# Minibinder replacements against a Planktothricoides Nif11 domain-containing protein

The target is a Nif11 domain-containing protein from Planktothricoides, possibly a single domain of it.

Target sequence: MVSTNNWGITNETKEMFKHRVNPIVEHFLSTDTLFENLNRDEMIEVMVDAFSKNFSAEQLENMSDETLTAKIRSVLGLEALSHLFDDWTPEQIAEYEAAVKDVRRTW

Starting binder: MLTEEERRLARRRRVAGRLKRIIEEAGDLVDKPILRWLLKTMDDPEALLKFPDPMADRIEQIVDQVEGRA

In silico complex, binder last:
Amino acid sequence: MVSTNNWGITNETKEMFKHRVNPIVEHFLSTDTLFENLNRDEMIEVMVDAFSKNFSAEQLENMSDETLTAKIRSVLGLEALSHLFDDWTPEQIAEYEAAVKDVRRTW
Amino acid sequence: MLTEEERRLARRRRVAGRLKRIIEEAGDLVDKPILRWLLKTMDDPEALLKFPDPMADRIEQIVDQVEGRA
Repeated sequence: MVSTNNWGITNETKEMFKHRVNPIVEHFLSTDTLFENLNRDEMIEVMVDAFSKNFSAEQLENMSDETLTAKIRSVLGLEALSHLFDDWTPEQIAEYEAAVKDVRRTW
Repeated sequence: MLTEEERRLARRRRVAGRLKRIIEEAGDLVDKPILRWLLKTMDDPEALLKFPDPMADRIEQIVDQVEGRA
């Protein structure tokens, strides 16, 4: 059974990649409080989706553990960063944008 | 002697430059509108200076962790 996402990755390749990603994500989430608001299963799906869209099966297979770990660390950091604004109210956003004329909300 | 405000801006500009590189290196792995908004904010000194201190501190901590300084 072959599943391709226009990137040449099969379901088998995705499951093998997911198996490789699990311990890396678990390590970062268990050892770093900066990631405390991230859900483990959600982040694993984020990694599978992001990497399958951006790398061929061969590229993923040839990616070193060091490179993969660094990329996962970056994705986790940027996901955590995006969540910093989850609790901003429309009033807080409006107050900030009023103080800064050239910045407008795009999210 | 720099004012407190000038020191805050200088630090925030350094962190912003580091974050900008992280976002650029991540490329299409992370594509979120909030990150694009943040990059635009970091290019405006007034916006950068007026950013809430607690969030600026958290951003610096995240940048440190991504760069492996933790």

All structures and binding changes here are computed predictions, not laboratory measurements.

## Step 1: L29R + W37V + M55V

Does this variant outperform the starting design at binding?

Prediction: No, it underperforms. The binder's loop residue 29 gives up the target's Phe51, Phe55 and Val75 and brings positive charge near Lys71. Valines at binder positions 37 and 55 loosen contact with the target's Phe85 and neighbouring aromatics. Any of these could contribute.

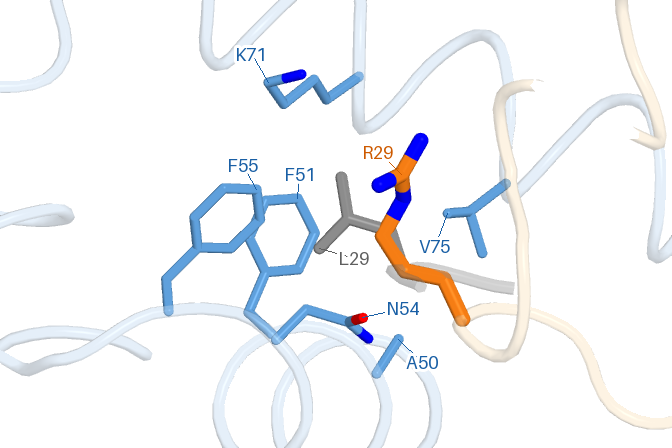
L29R with target residues including Phe51, Phe55 and Lys71; the old side chain is gray, the new one orange and the target blue. In every panel, a dashed line is a polar contact in that particular model; only those that persist from model to model count as bonds in the text.

## Step 2: W37R

Does W37R improve complementarity with the target?

Prediction: No, binding worsens. Trp37, in the binder's second helix, lies against the target's Phe85, Tyr96, Val103 and Trp107. Arginine trades these for a salt bridge with Glu97, apparently too little to replace a broad ring.

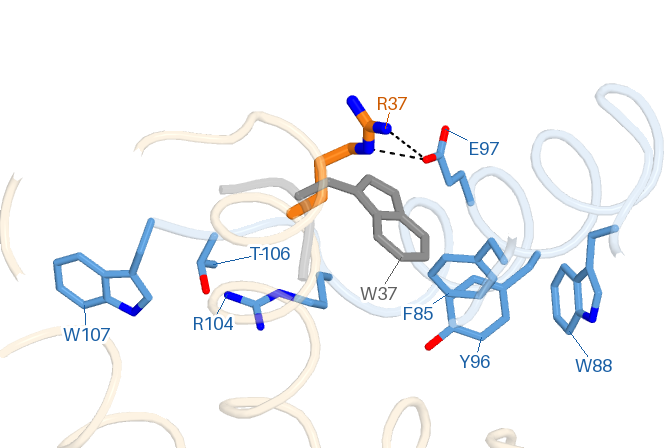
W37R with the target's Phe85, Tyr96, Glu97 and Trp107.

## Step 3: L48M

Would L48M tighten or loosen the grip on the target?

Prediction: Tighten it. Neither side chain at this third-helix position touches the target steadily, so the effect may be indirect. Elsewhere, the binder's Asp44, Ile59 and Val66 gain contact with the target's Val100, Leu81 and Gly77, respectively. L48M is carried forward.

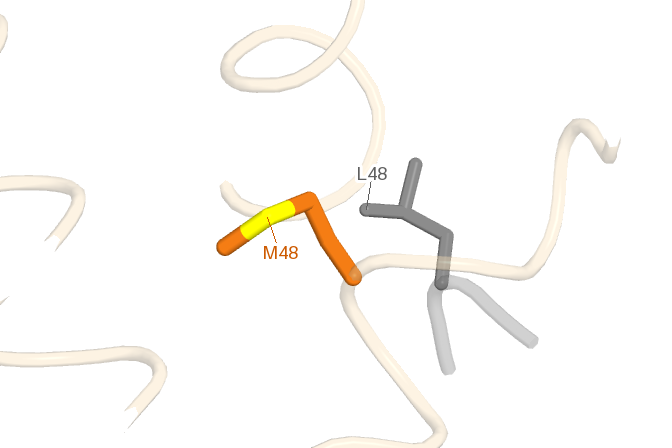
L48M, with the old binder laid onto the new pose and no target residue close enough to draw.

## Step 4: E5R + A26N + F51M

Does this variant outperform the best design so far?

Prediction: No, they perform alike. In the binder's first helix, position 5 stays clear of the target and position 26 only grazes it. Methionine at loop position 51 keeps the target's Tyr96 but loses Phe85 and Trp88, so a flexible nonpolar chain seems tolerable in this combination.

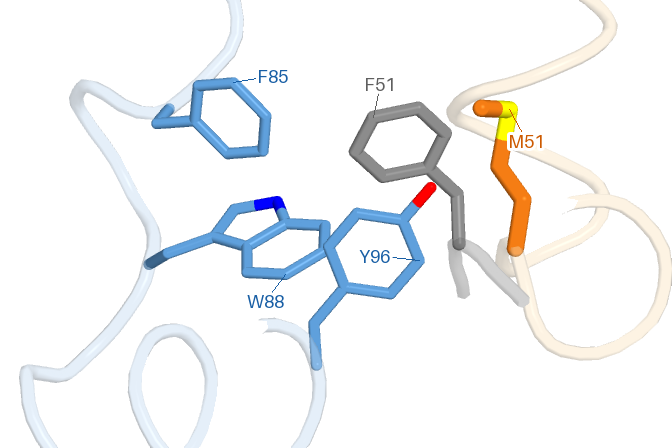
F51M with the target's Phe85, Trp88 and Tyr96.

## Step 5: I34F + W37V + I62L

Do these replacements improve the fit to the target?

Prediction: No, binding worsens greatly. Of the target residues the binder's Trp37 touched, valine keeps only Tyr96. Binder position 34 exchanges the target's Trp107 for Leu81, while position 62 loses Gly77 and Leu84. Shrinking Trp37 is a plausible cause, though not isolated.

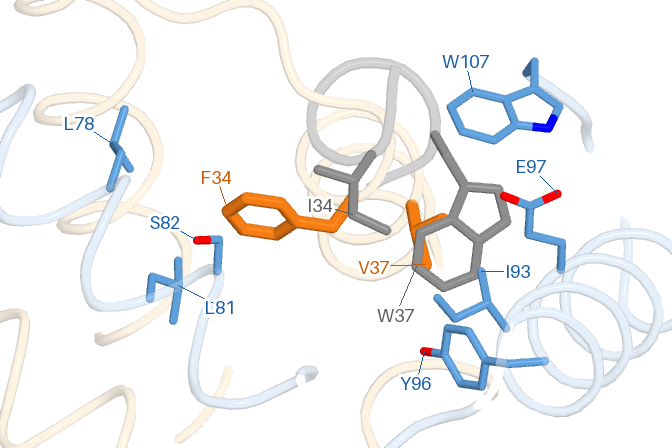
W37V and I34F with target residues including Leu81, Tyr96 and Trp107.

## Step 6: D28N + I62V + V66A

Would these replacements tighten or loosen the grip?

Prediction: Loosen it considerably. Ile62, in the binder's fourth helix, covers the target's Gly77, Ala80, Leu81 and Leu84; valine reaches only Gly77. The binder's Ala66 loses the target's Ser74 and Gly77, while position 28 changes little. The shorter side chains probably leave this surface underfilled.

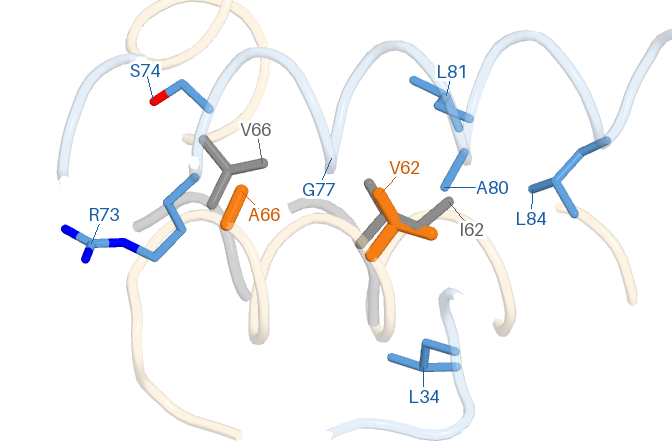
I62V and V66A with target residues including Ser74, Gly77, Leu81 and Leu84.

## Step 7: E46A

Does the E46A variant bind better than the best design so far?

Prediction: No, about equally well. Glu46, in the binder's third helix, has no lasting target contact, and alanine merely brushes the target's Val103. The charge appears dispensable.

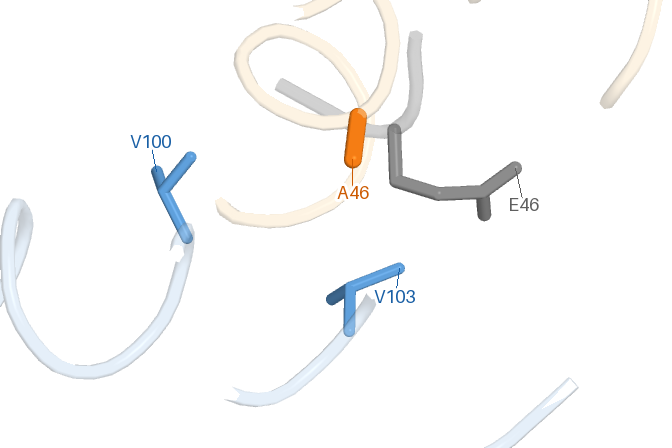
E46A with the target's Val100 and Val103.

## Step 8: W37K + T41I + D53A

Do these replacements improve complementarity?

Prediction: No, binding worsens sharply. Like arginine earlier, the binder's Lys37 pairs with the target's Glu97 but abandons the aromatic patch. Binder position 41 keeps the target's Tyr96 and loses Val103, and position 53 stays out of contact. The pattern again suggests that nonpolar coverage outweighs this salt bridge.

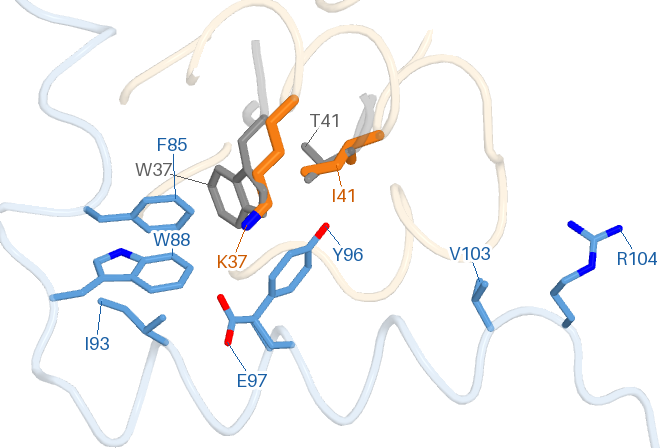
W37K and T41I with target residues including Phe85, Tyr96, Glu97 and Val103.

## Step 9: I34Y

Would I34Y strengthen or weaken the hold on the target?

Prediction: Weaken it. Ile34, in the binder's second helix, meets the target's Ser82, Phe85 and Trp107. Tyrosine keeps Ser82 and gains Leu81 but loses the aromatic partners. The binder's nearby Leu38 also loses Phe85, suggesting that the larger ring disturbs local packing.

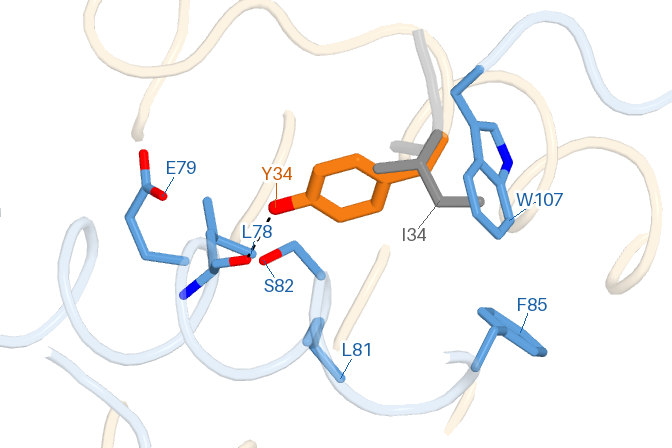
I34Y with the target's Leu81, Ser82, Phe85 and Trp107.

## Step 10: I22M + A47F + F51W

Does this variant outperform the best design so far?

Prediction: No, it falls far behind. The binder's Met22 keeps the target's Leu78, but position 47 loses its backbone hydrogen bond to Tyr96. The binder's Trp51 hydrogen-bonds to that tyrosine while leaving Phe85 and Trp88. Methionine left those rings without an overall penalty, so crowding around Tyr96 may be the better explanation.

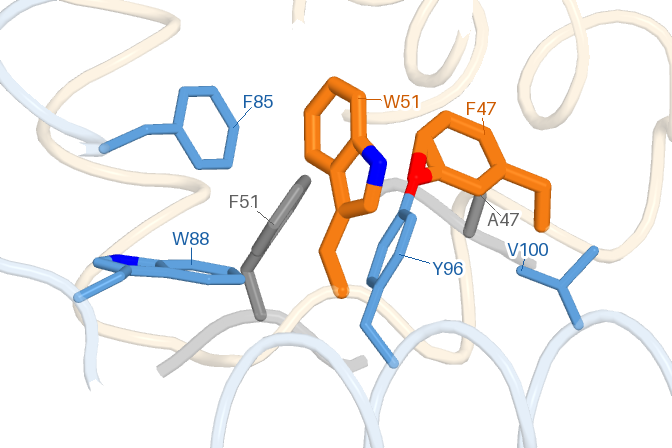
F51W and A47F with the target's Phe85, Trp88, Tyr96 and Val100.

## Step 11: E5R + E46A + Q65F

Do these replacements improve the match with the target?

Prediction: Yes, binding improves. In the binder's fourth helix, Gln65 hydrogen-bonded to the target's Asp32. Phenylalanine gives that up but nestles among Phe28, Leu34, Phe35, Arg73 and Leu76, a largely nonpolar site suited to a ring. E5R and E46A make little contact and appeared in neutral steps, so Q65F is the likeliest contributor, although never tried alone. All three are carried forward.

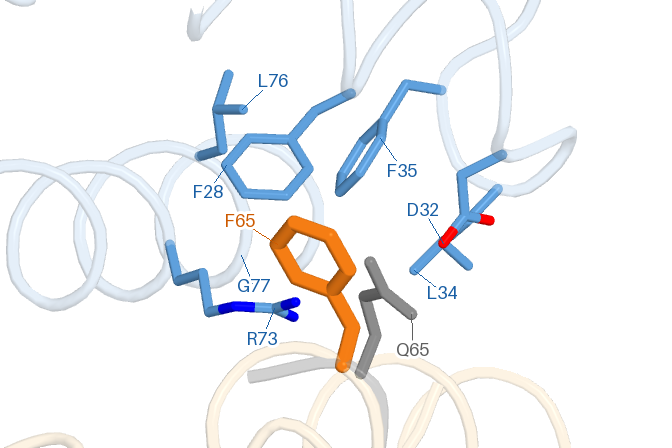
Q65F with the target's Phe28, Asp32, Leu34, Phe35, Arg73 and Leu76.

## Step 12: L38F + F51K + V66A

Would these replacements tighten or loosen the grip?

Prediction: Loosen it greatly. Lysine at binder position 51 makes no steady contact, leaving the target's Phe85, Trp88 and Tyr96. The binder's Phe38 keeps leucine's partners, while Ala66 only skims the target's Ser74. A charged chain probably suits the aromatic patch poorly, though the other replacements may contribute.

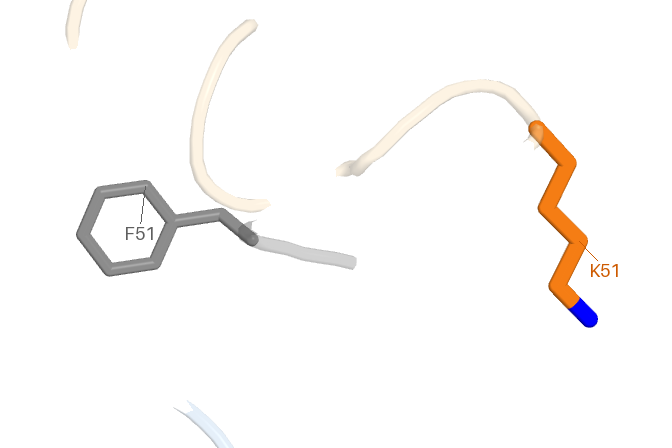
F51K, with the old binder laid onto the new pose and no target residue close enough to draw.

## Step 13: D28Y + Q61R + I62P

Does this variant bind better than the best design so far?

Prediction: No, far worse. The binder's Tyr28 gains a hydrogen bond to the target's Lys71, and its Arg61 a salt bridge with Asp32. However, proline at binder position 62 loses the target's Gly77, Ala80 and Leu84. Lacking a backbone NH, it may also distort the fourth helix.

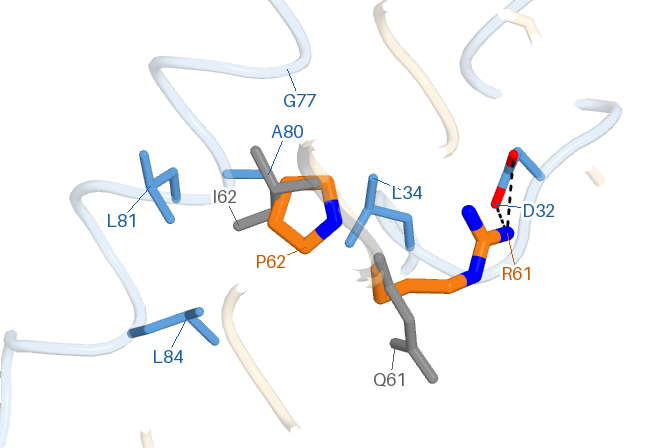
I62P and Q61R with target residues including Asp32, Gly77, Ala80 and Leu84.

## Step 14: R8D + D28E + V30A

Do these replacements improve complementarity?

Prediction: No, binding is essentially unchanged. Binder position 8 loses a faint contact with the target's Trp107, position 28 its backbone hydrogen bond to Asn54, and position 30 its contact with Val75, while keeping Leu78. These interactions appear secondary.

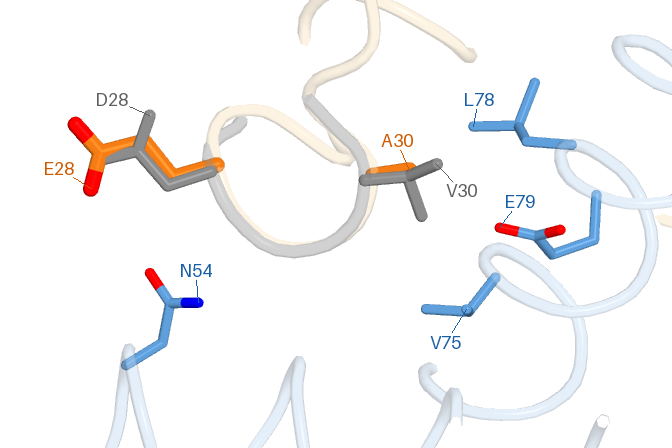
V30A and D28E with the target's Asn54, Val75 and Leu78.

## Step 15: D44L + F51R + Q61I

Would these replacements strengthen or weaken the hold?

Prediction: Weaken it substantially. The binder shifts on the target, and its Arg51 leaves the aromatic patch, only grazing the target's Glu95 and Ala99. Binder position 44 keeps the target's Val100, while position 61 moves from Leu34 to Leu84. As with lysine, charge at position 51 is a suspected but unisolated cause.

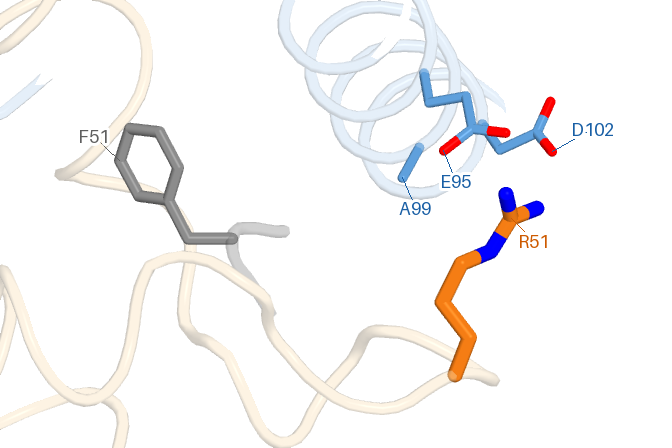
F51R with the target's Glu95, Ala99 and Asp102, the old binder laid onto the new pose.

## Step 16: L29R

Does the L29R variant outperform the best design so far?

Prediction: No, it underperforms. The binder's Leu29 sits among the target's Ala50, Phe51, Asn54, Phe55, Lys71 and Val75. Arginine loses the phenylalanines and places like charge near Lys71, so lost packing and repulsion probably both matter.

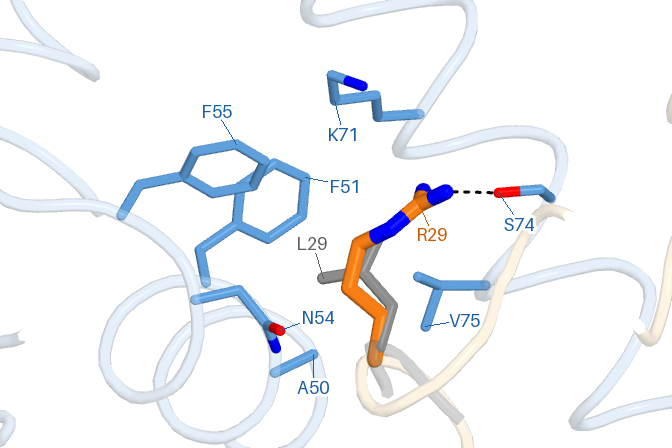
L29R with target residues including Phe51, Phe55, Lys71 and Val75.

## What the target wants

The best design overall carries E5R + E46A + L48M + Q65F. It is predicted to bind better than the start, with a confidently modelled interface.

Final binder: MLTERERRLARRRRVAGRLKRIIEEAGDLVDKPILRWLLKTMDDPAAMLKFPDPMADRIEQIVDFVEGRA

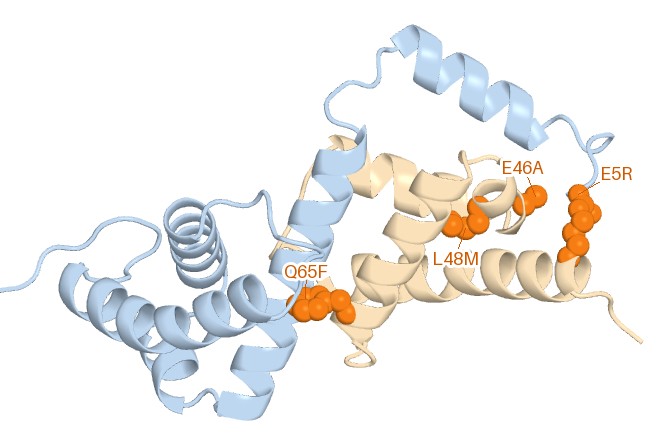
The final complex, with the target pale blue, the binder pale orange and side chains that differ from the start as orange spheres.

The predictions favor a mainly nonpolar binding face. Single replacements support the binder's Leu29 against the target's Phe51 and Phe55, its Ile34 beside Ser82 and Phe85, and its broad Trp37 ring across Phe85 and Tyr96. They also favor methionine at binder position 48, for reasons direct contacts do not explain.

Combined replacements suggest, less certainly, phenylalanine or methionine at binder position 51, isoleucine at 62 against the target's Gly77–Leu84 stretch, and an aromatic ring at 65 beside the target's Phe28 and Phe35.

The predictions argue against positive charge at binder positions 29, 37 and probably 51, and against tyrosine at 34. They also tentatively disfavor added bulk at 47 and 51 together, shorter side chains at 62 and 66, and proline at 62. New salt bridges do not appear to repay lost nonpolar packing.